# Editing a helical minibinder against a bacterial sensory transduction regulator

The binder covered a largely hydrophobic surface on its target, a bacterial sensory transduction regulator. Helices near the C-terminus of the target sequence presented exposed aromatic rings, flanked by a tryptophan from a nearby loop and by basic side chains along the rim.

Target sequence: MTATAIRVEETSANPLDMVEQFLSVKDWVFDRRGEDEMVVEVPSQWCTLGLFLAWSEELSALHLSCAFDMRVPDGRRSSVFELLAHLNERLWLGHFALWSDEGSPMFRHTVLLSDRRIAPEEVRDLMEIAVSECDRFYPAFQFVIWGGKSPAEAIAAAMLDTVGEA

Starting binder, 90 residues: SVEADYKAAMEPIWDETMAKTKKEKNEAQAKIDAVRANDSLSKKEKKAEIKKIKEEEIKELKAIFKEFYKKAMVEYAKYERQLKELKAQQ

In silico complex, binder last:
């Protein structure tokens, strides 16, 4: 008898299932929009961050964007682009961006999963990094946008506890 | 010039904001250091007290930033208007 092996259903390759498990034990408001998208309201030090996650099955990639609660005026977009260059050289993971069409500044990161499953600790670390970097540099954006400060001045002011940062 | 007027108007706003921010951060750190040195508190109790201190610090910093934001937006609006007027004269 050729046994038809009932394939043990491997857990979903969709990392948003793991993200949803992680979020279920936190106080954060989230909404899963179909299988491949999730929006999360993340309370942070300065504002409520808008976190967006997207799974691309085609690319085997999990995308994360974490947006500030501000819009950059047209006259300040060039200064913000300069700030992004200075900020991004300080980051190990992810990058800040400004969407070219009237966007909010945001932290972005994409993880390629290939055939692996995302680990629970990786979900935690991604969330913590995104929120932490947004919290750390939110004031720098405000200092550049409204204060007209150079990126160097704004970053230095945003990091008031800067002992050990060269 | 329009740029020079904006920078001159922003300098005292910036200086006051930085002084207030530094004061608040120093006060919060002193409270945190006192909690860490308190041998009557368990590790869990220390974490909870430090969390409260940081939440209070954030509330004060948000108030300082709100004042900065209001003043800076007024000065930015003047600056932007003056730039537009200058360009229209060319």
């Amino acid at each position: 008898m050729t046994a038809t092996a009932i394939r043990v259903e491997e857990t979903s390759a969709n990392p948003l299932d793991m993200v949803e498990q992680f979020l279920s034990v936190k106080d954060w408001v989230f909404d899963r929009r179909g299988e491949d998208e999730m929006v999360v309201e993340v309370p942070s030090q300065w504002c409520t961050l808008g976190l967006f996650l997207a799974w691309s099955e085609e690319l085997s990639a999990l995308h994360l964007s974490c947006a500030f609660d501000m819009r950059v005026p047209d006259g300040r977009r060039s200064s913000v682009f300069e700030l992004l260059a200075h900020l991004n050289e300080r980051l190990w993971l992810g990058h800040f961006a400004l969407w070219s069409d009237e966007g909010s500044p945001m932290f972005r990161h994409t993880v390629l999963l290939s055939d692996r499953r995302i680990a629970p600790e990786e979900v935690r670390d991604l969330m913590e990094i995104a929120v932490s970097e947004c919290d750390r540099f939110y004031p720098a954006f405000q200092f550049v946008i409204w204060g007209g400060k150079s990126p160097a001045e704004a970053i230095a002011a945003a990091m008031l506890d800067t002992v050990g940062e060269a | 010039s329009v740029e020079a007027d904006y920078k001159a108007a922003m300098e005292p706003i910036w200086d006051e904001t930085m002084a207030k921010t530094k004061k608040e951060k120093n006060e919060a750190q002193a409270k945190i250091d006192a909690v860490r040195a308190n041998d009557s508190l368990s590790k869990k109790e220390k974490k909870a007290e430090i969390k409260k201190i940081k939440e209070e610090e954030i509330k004060e910093l948000k108030a300082i930033f709100k004042e900065f934001y209001k003043k800076a937006m007024v000065e930015y609006a003047k600056y932007e208007r003056q730039l537009k007027e200058l360009k229209a004269q060319q």

Every structure and outcome here was computed, and none was measured at the bench.

The binder laid two helices across this surface. From helix 1, W14 and M18 covered target F143 and A157, Y6 hydrogen-bonded to target R76 and the backbone of target W146, and E11 formed a salt bridge with target K149. From helix 2, F65 sat among target W46, P139 and F143, while Y69, A72, M73 and Y76 gathered around target W146. Each variant was made from the best design so far, called the baseline, and compared with it.

## T21→F

Binder T21, in helix 1, rested against target L160 and was replaced by phenylalanine. The thing to know about T21→F is that it weakened the predicted interaction, and it was not kept.

The variant could not be placed reliably on the target, so there were no new contacts to interpret. The ring may have been too bulky for a spot that accommodated threonine.

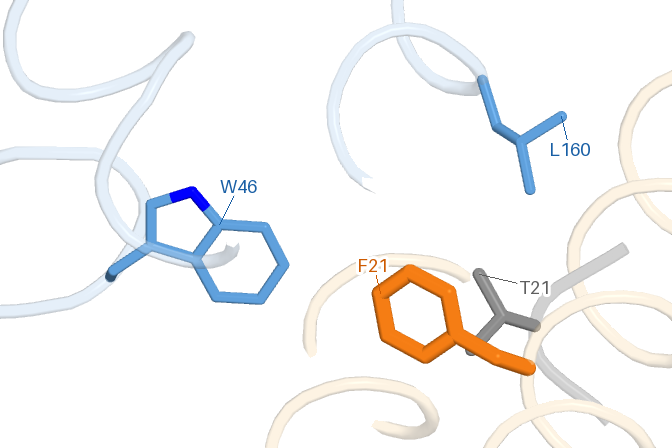
Close-up of T21→F, with the old side chain in gray, the new one in orange, and target W46 and L160 in blue. In every panel, a dashed line is a polar contact in that particular model; the text follows the consensus of the predictions, so the two can differ.

## Y69→F and Y76→D

These edits changed two helix 2 tyrosines that both touched target W146, with Y76 also lying against target R76. With Y69→F and Y76→D, predicted binding came out weaker than for the baseline, which stayed in place.

F69 now faced target W46, Y138, P139 and Q142. D76 still touched target W146 but lost R76, despite their opposite charges. Aspartate is short and offers no flat face for an arginine to lie against, which could explain the loss, although the two edits were not separated.

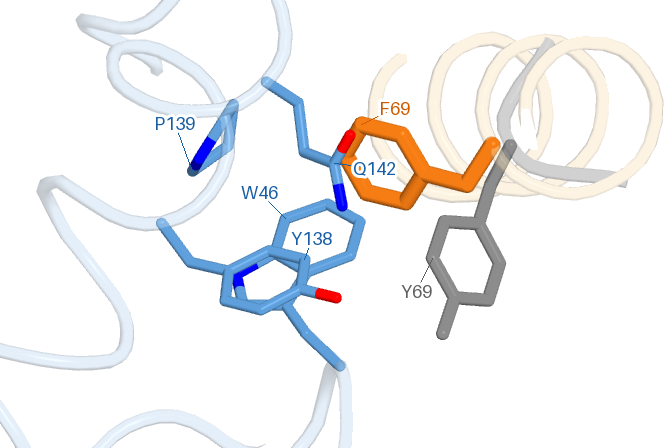
Close-up of Y69→F with target W46, Y138, P139 and Q142, the old binder superposed on the new pose.

## W14→L

Leucine replaced helix 1 W14, whose indole spanned target F143, K149 and A157. Carrying W14→L, the design was predicted to be a weaker binder than the baseline, so the tryptophan stayed.

L14 kept target F143 and K149 and reached G147, but lost A157. The binder also shifted: its E3 formed a salt bridge with target R76, its Y76 left that arginine, and its F68 moved from target F143 to W146. The broad indole probably helped set the register of the helices in a way the smaller leucine could not.

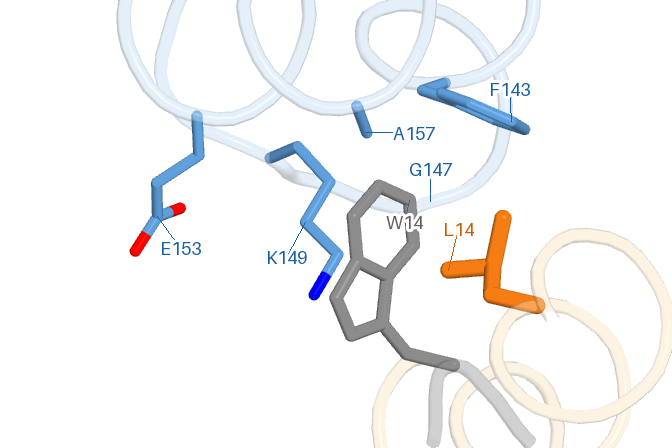
Close-up of W14→L with target F143, G147, K149, E153 and A157.

## A72→L

This edit enlarged helix 2 A72, whose methyl group lay against target W146. With A72→L introduced, the computed affinity fell sharply, and the edit was dropped.

No dependable binding geometry emerged. An alanine facing an aromatic ring often marks a point of close approach, and leucine likely held the helix away from the target.

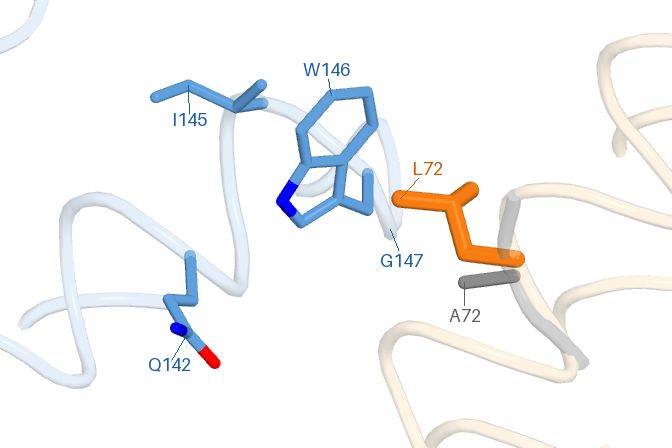
Close-up of A72→L with target Q142, I145, W146 and G147, the variant superposed on the earlier pose.

## W14→Y and Y69→K

Here W14, over target F143, K149 and A157, became tyrosine, and Y69, beside target W146, became lysine. The pair greatly weakened the modelled interaction, and neither edit was retained.

The binder's position became uncertain. Shrinking one ring and exchanging another for a flexible, charged chain plausibly eroded the hydrophobic face of both helices, but the share of each edit was unknown.

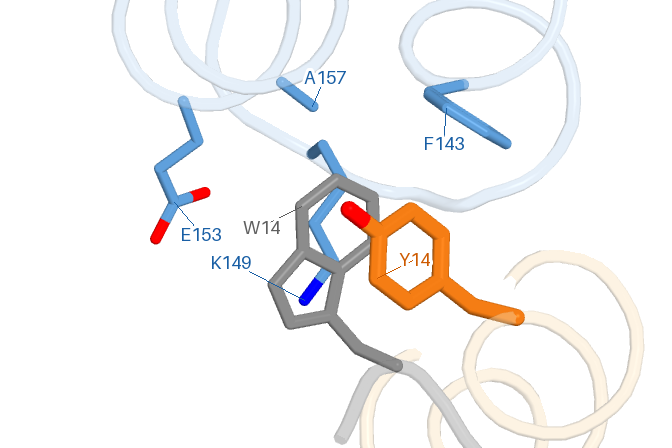
Close-up of W14→Y with target F143, K149, E153 and A157.

## M18→K and F65→A

Binder M18 touched target F143 and A157 from helix 1, while F65 met target W46, P139 and F143 from helix 2. With M18→K and F65→A, predicted binding came out far weaker than for the baseline, and the variant was set aside.

There was no trustworthy complex to inspect. Either edit could have spoiled the cover over target F143, the lysine by bringing charge onto a nonpolar surface and the alanine by leaving a cavity.

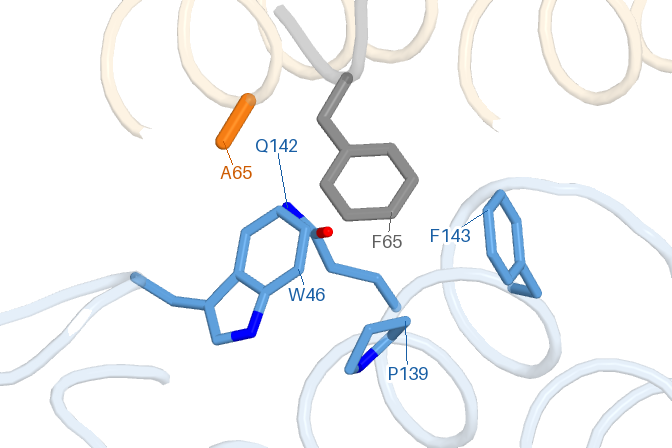
Close-up of F65→A with target W46, P139, Q142 and F143.

## K22→R

Arginine replaced K22, a helix 1 residue with no consistent target contact. Carrying K22→R, the design was expected to be a much weaker binder than the baseline, so the lysine remained.

The variant settled into no reliable pose. The charge was preserved and no steady contact was at stake, so the contacts did not explain this result.

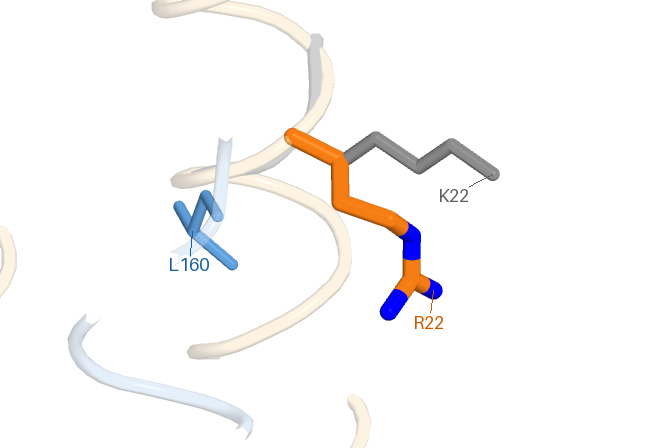
Close-up of K22→R with target L160, the variant superposed on the earlier pose.

## I58→V and Y76→F

Both edits trimmed helix 2 side chains: I58, which only grazed target Q45, and Y76, which leaned on target R76 and W146. With I58→V and Y76→F introduced, the predicted affinity dropped steeply, and the baseline was unchanged.

The complex was too uncertain to read. Only a methyl group and a hydroxyl had gone. The hydroxyl may have suited the polar surroundings of target R76, but the earlier contacts did not account for so large a loss, and the valine could also have contributed.

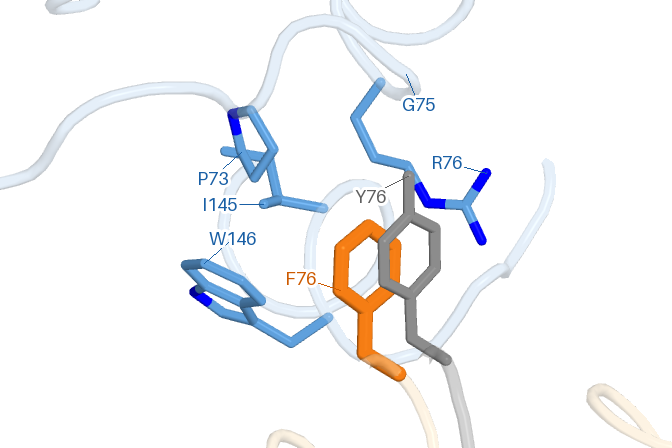
Close-up of Y76→F with target P73, G75, R76, I145 and W146.

## T21→L and F65→W

Binder T21, against target L160, became leucine, and F65, among target W46, P139 and F143, became tryptophan. Together these edits weakened the predicted interaction and were not carried forward.

The pose shifted, leaving L21 just brushing target W46 and W65 against target Y138 and Q142. Binder W14 and M18 both lost target A157, and binder F68 traded target F143 for W146. Binder M10 did gain target W146, and binder W14 gained target Q142. Perhaps the indole did not fit the phenylalanine's site and displaced the binder, though L21 may have played a part.

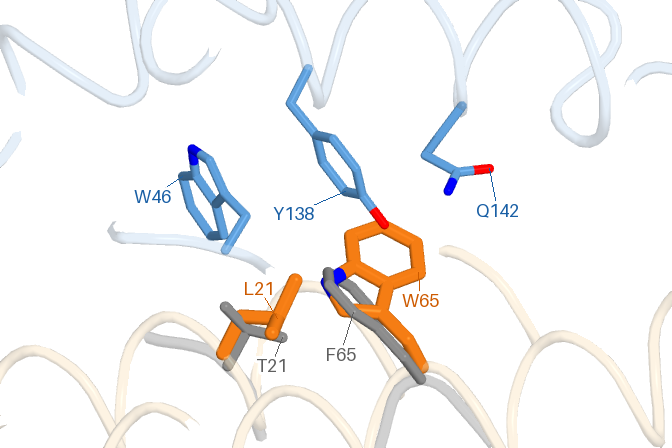
Close-up of F65→W and T21→L with target W46, Y138 and Q142, the old binder superposed on the new pose.

## M10→I

Isoleucine replaced helix 1 M10, which made only glancing contact with target W146 and G147. With M10→I, predicted binding came out far stronger, and this variant became the baseline.

I10 sat against target G147. On the other helix, binder F68 also reached that glycine, and binder Y69 gained target W46 and P139. Glycine leaves the backbone open to close approach, and a compact, branched side chain probably covered it more steadily than a flexible methionine, helping both helices settle.

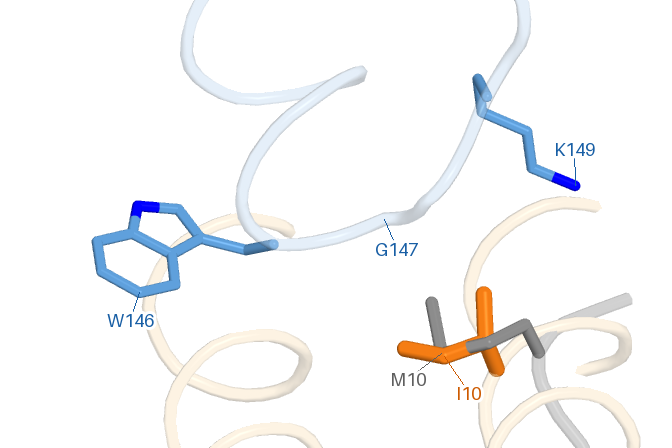
Close-up of M10→I with target W146, G147 and K149.

## E57→Y and Y69→F

In helix 2 of the new baseline, E57 had no persistent target contact, while Y69 lay among target W46, Y138, P139, Q142 and F143. Carrying E57→Y and Y69→F, the design was predicted to be a stronger binder, and both edits joined I10 in the baseline.

Y57 reached V163 in the target's C-terminal tail, and binder Q29 gained a hydrogen bond to the backbone of target G164. F69 kept the same neighbours as the tyrosine. The gain could have come from engaging the tail, from removing a hydroxyl in a mostly nonpolar site, or both. Y69→F had earlier accompanied Y76→D in a variant that lost ground, but it was never tried alone.

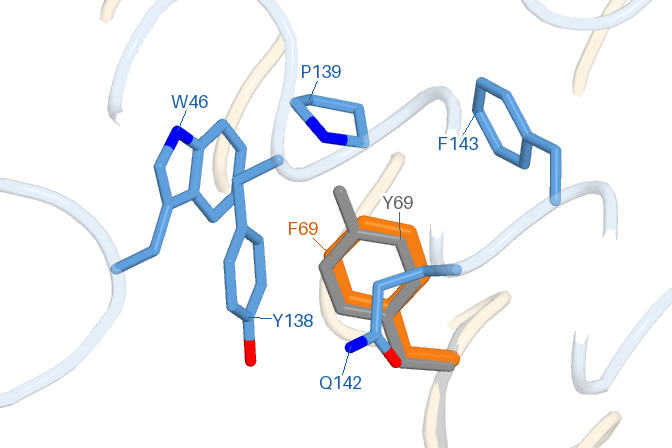
Close-up of Y69→F with target W46, Y138, P139, Q142 and F143.

## Y57→F

This edit removed the hydroxyl from binder Y57, which lay against target V163. With Y57→F introduced, the computed affinity held about steady, and the baseline kept its tyrosine.

F57 touched target D161 as well as V163, while binder T21 gained target L160 and binder A28 gained target V163. These additions brought no clear benefit. The hydroxyl seemed dispensable, with either ring able to cover the valine.

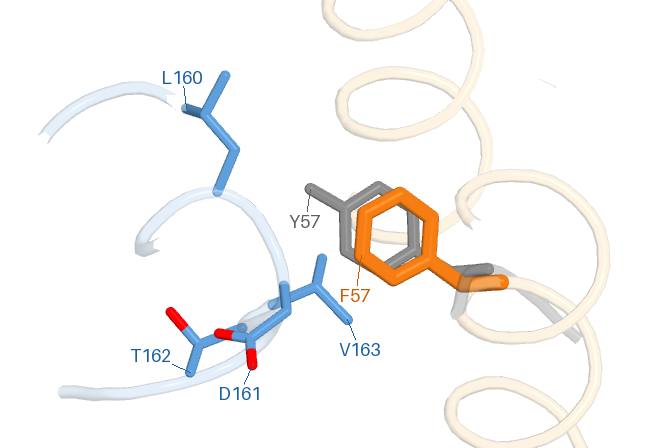
Close-up of Y57→F with target L160, D161, T162 and V163.

## F65→L

Leucine replaced binder F65, which by now touched target L160 as well as W46, P139 and F143. F65→L weakened the modelled interaction, so the phenylalanine was retained.

L65 held on to target W46, P139 and F143 but no longer reached L160. Hydrophobicity alone was apparently insufficient here, and the ring's size and flat face probably let it bridge the aromatic patch and the start of the tail.

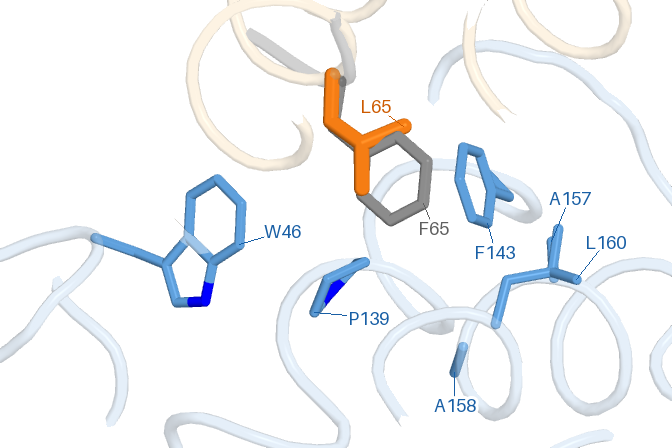
Close-up of F65→L with target W46, P139, F143, A157, A158 and L160.

## Y76→Q

Binder Y76, nestled against target P73, R76 and W146, became glutamine. With Y76→Q, predicted binding came out much weaker than for the baseline, and the edit was discarded.

Q76 made no lasting target contact, and the binder adopted a different pose. The tyrosine likely anchored this end of helix 2, since proline, arginine and tryptophan all pair well with an aromatic face. A ring alone might not suffice, because the phenylalanine variant had also fared poorly, albeit with a second edit.

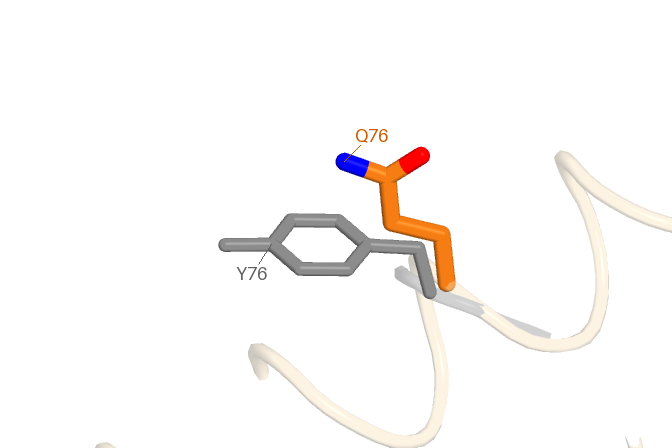
Close-up of Y76→Q, with the old binder superposed on the new pose.

## F65→Y and F69→L

These edits changed phenylalanines one helical turn apart. Both touched target W46, P139 and F143, with F65 extending to target L160 and F69 to target Y138 and Q142. Carrying F65→Y and F69→L, the design was expected to bind more weakly than the baseline, and it was not adopted.

Y65 kept its neighbours and added target A157, including a hydrogen bond to its backbone. L69 retained only target Q142 and F143. The lost packing may have outweighed the new bond, or burying the hydroxyl may have carried its own cost.

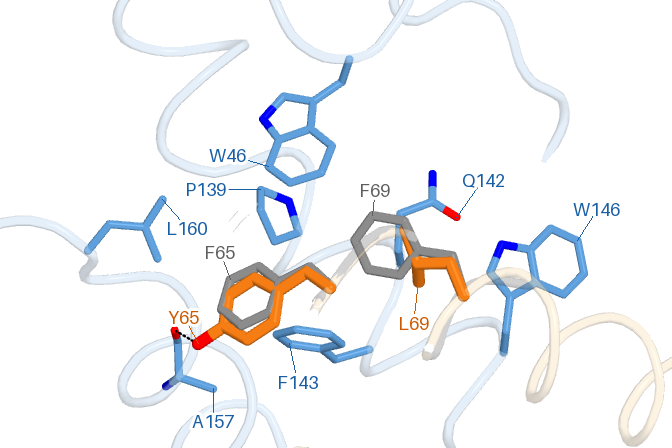
Close-up of F65→Y and F69→L with target W46, P139, Q142, F143, W146, A157 and L160.

## The design with M10→I, E57→Y and Y69→F

The best design overall carried M10→I, E57→Y and Y69→F. Its interface was modelled with confidence, and its predicted binding was far stronger than that of the starting design.

Final binder: SVEADYKAAIEPIWDETMAKTKKEKNEAQAKIDAVRANDSLSKKEKKAEIKKIKEEYIKELKAIFKEFFKKAMVEYAKYERQLKELKAQQ

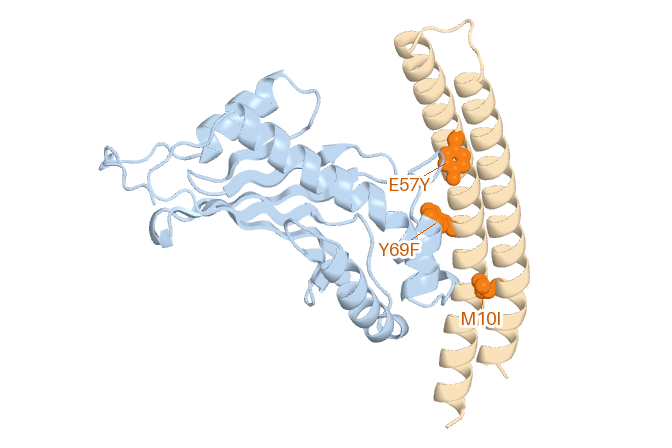
The whole final complex, with the target in pale blue, the binder in pale orange, and side chains that differ from the start as orange spheres.

The predictions favored a closely fitted hydrophobic face over target W46, P139, F143 and W146. On the binder, that meant tryptophan at 14, phenylalanines at 65 and 69, a small alanine at 72 opposite target W146, and tyrosine at 76 against target P73, R76 and W146. Isoleucine at 10, covering target G147, gave the only gain traced to a single edit. Toward the target's tail, tyrosine and phenylalanine at binder position 57 served about equally. Hydrogen bonds from binder Y6, K25, Q29 and K62 lined the rim, although those positions were never edited.

The predictions argued against exchanging the rings at binder positions 14, 65 and 76 for smaller, nonaromatic side chains, and against adding bulk at 21 or 72. Lysine in the hydrophobic face and larger rings at 65 also looked unfavorable, though only in paired edits. Even K22→R was strongly disfavored, so a conservative edit outside the contacts could not be assumed harmless.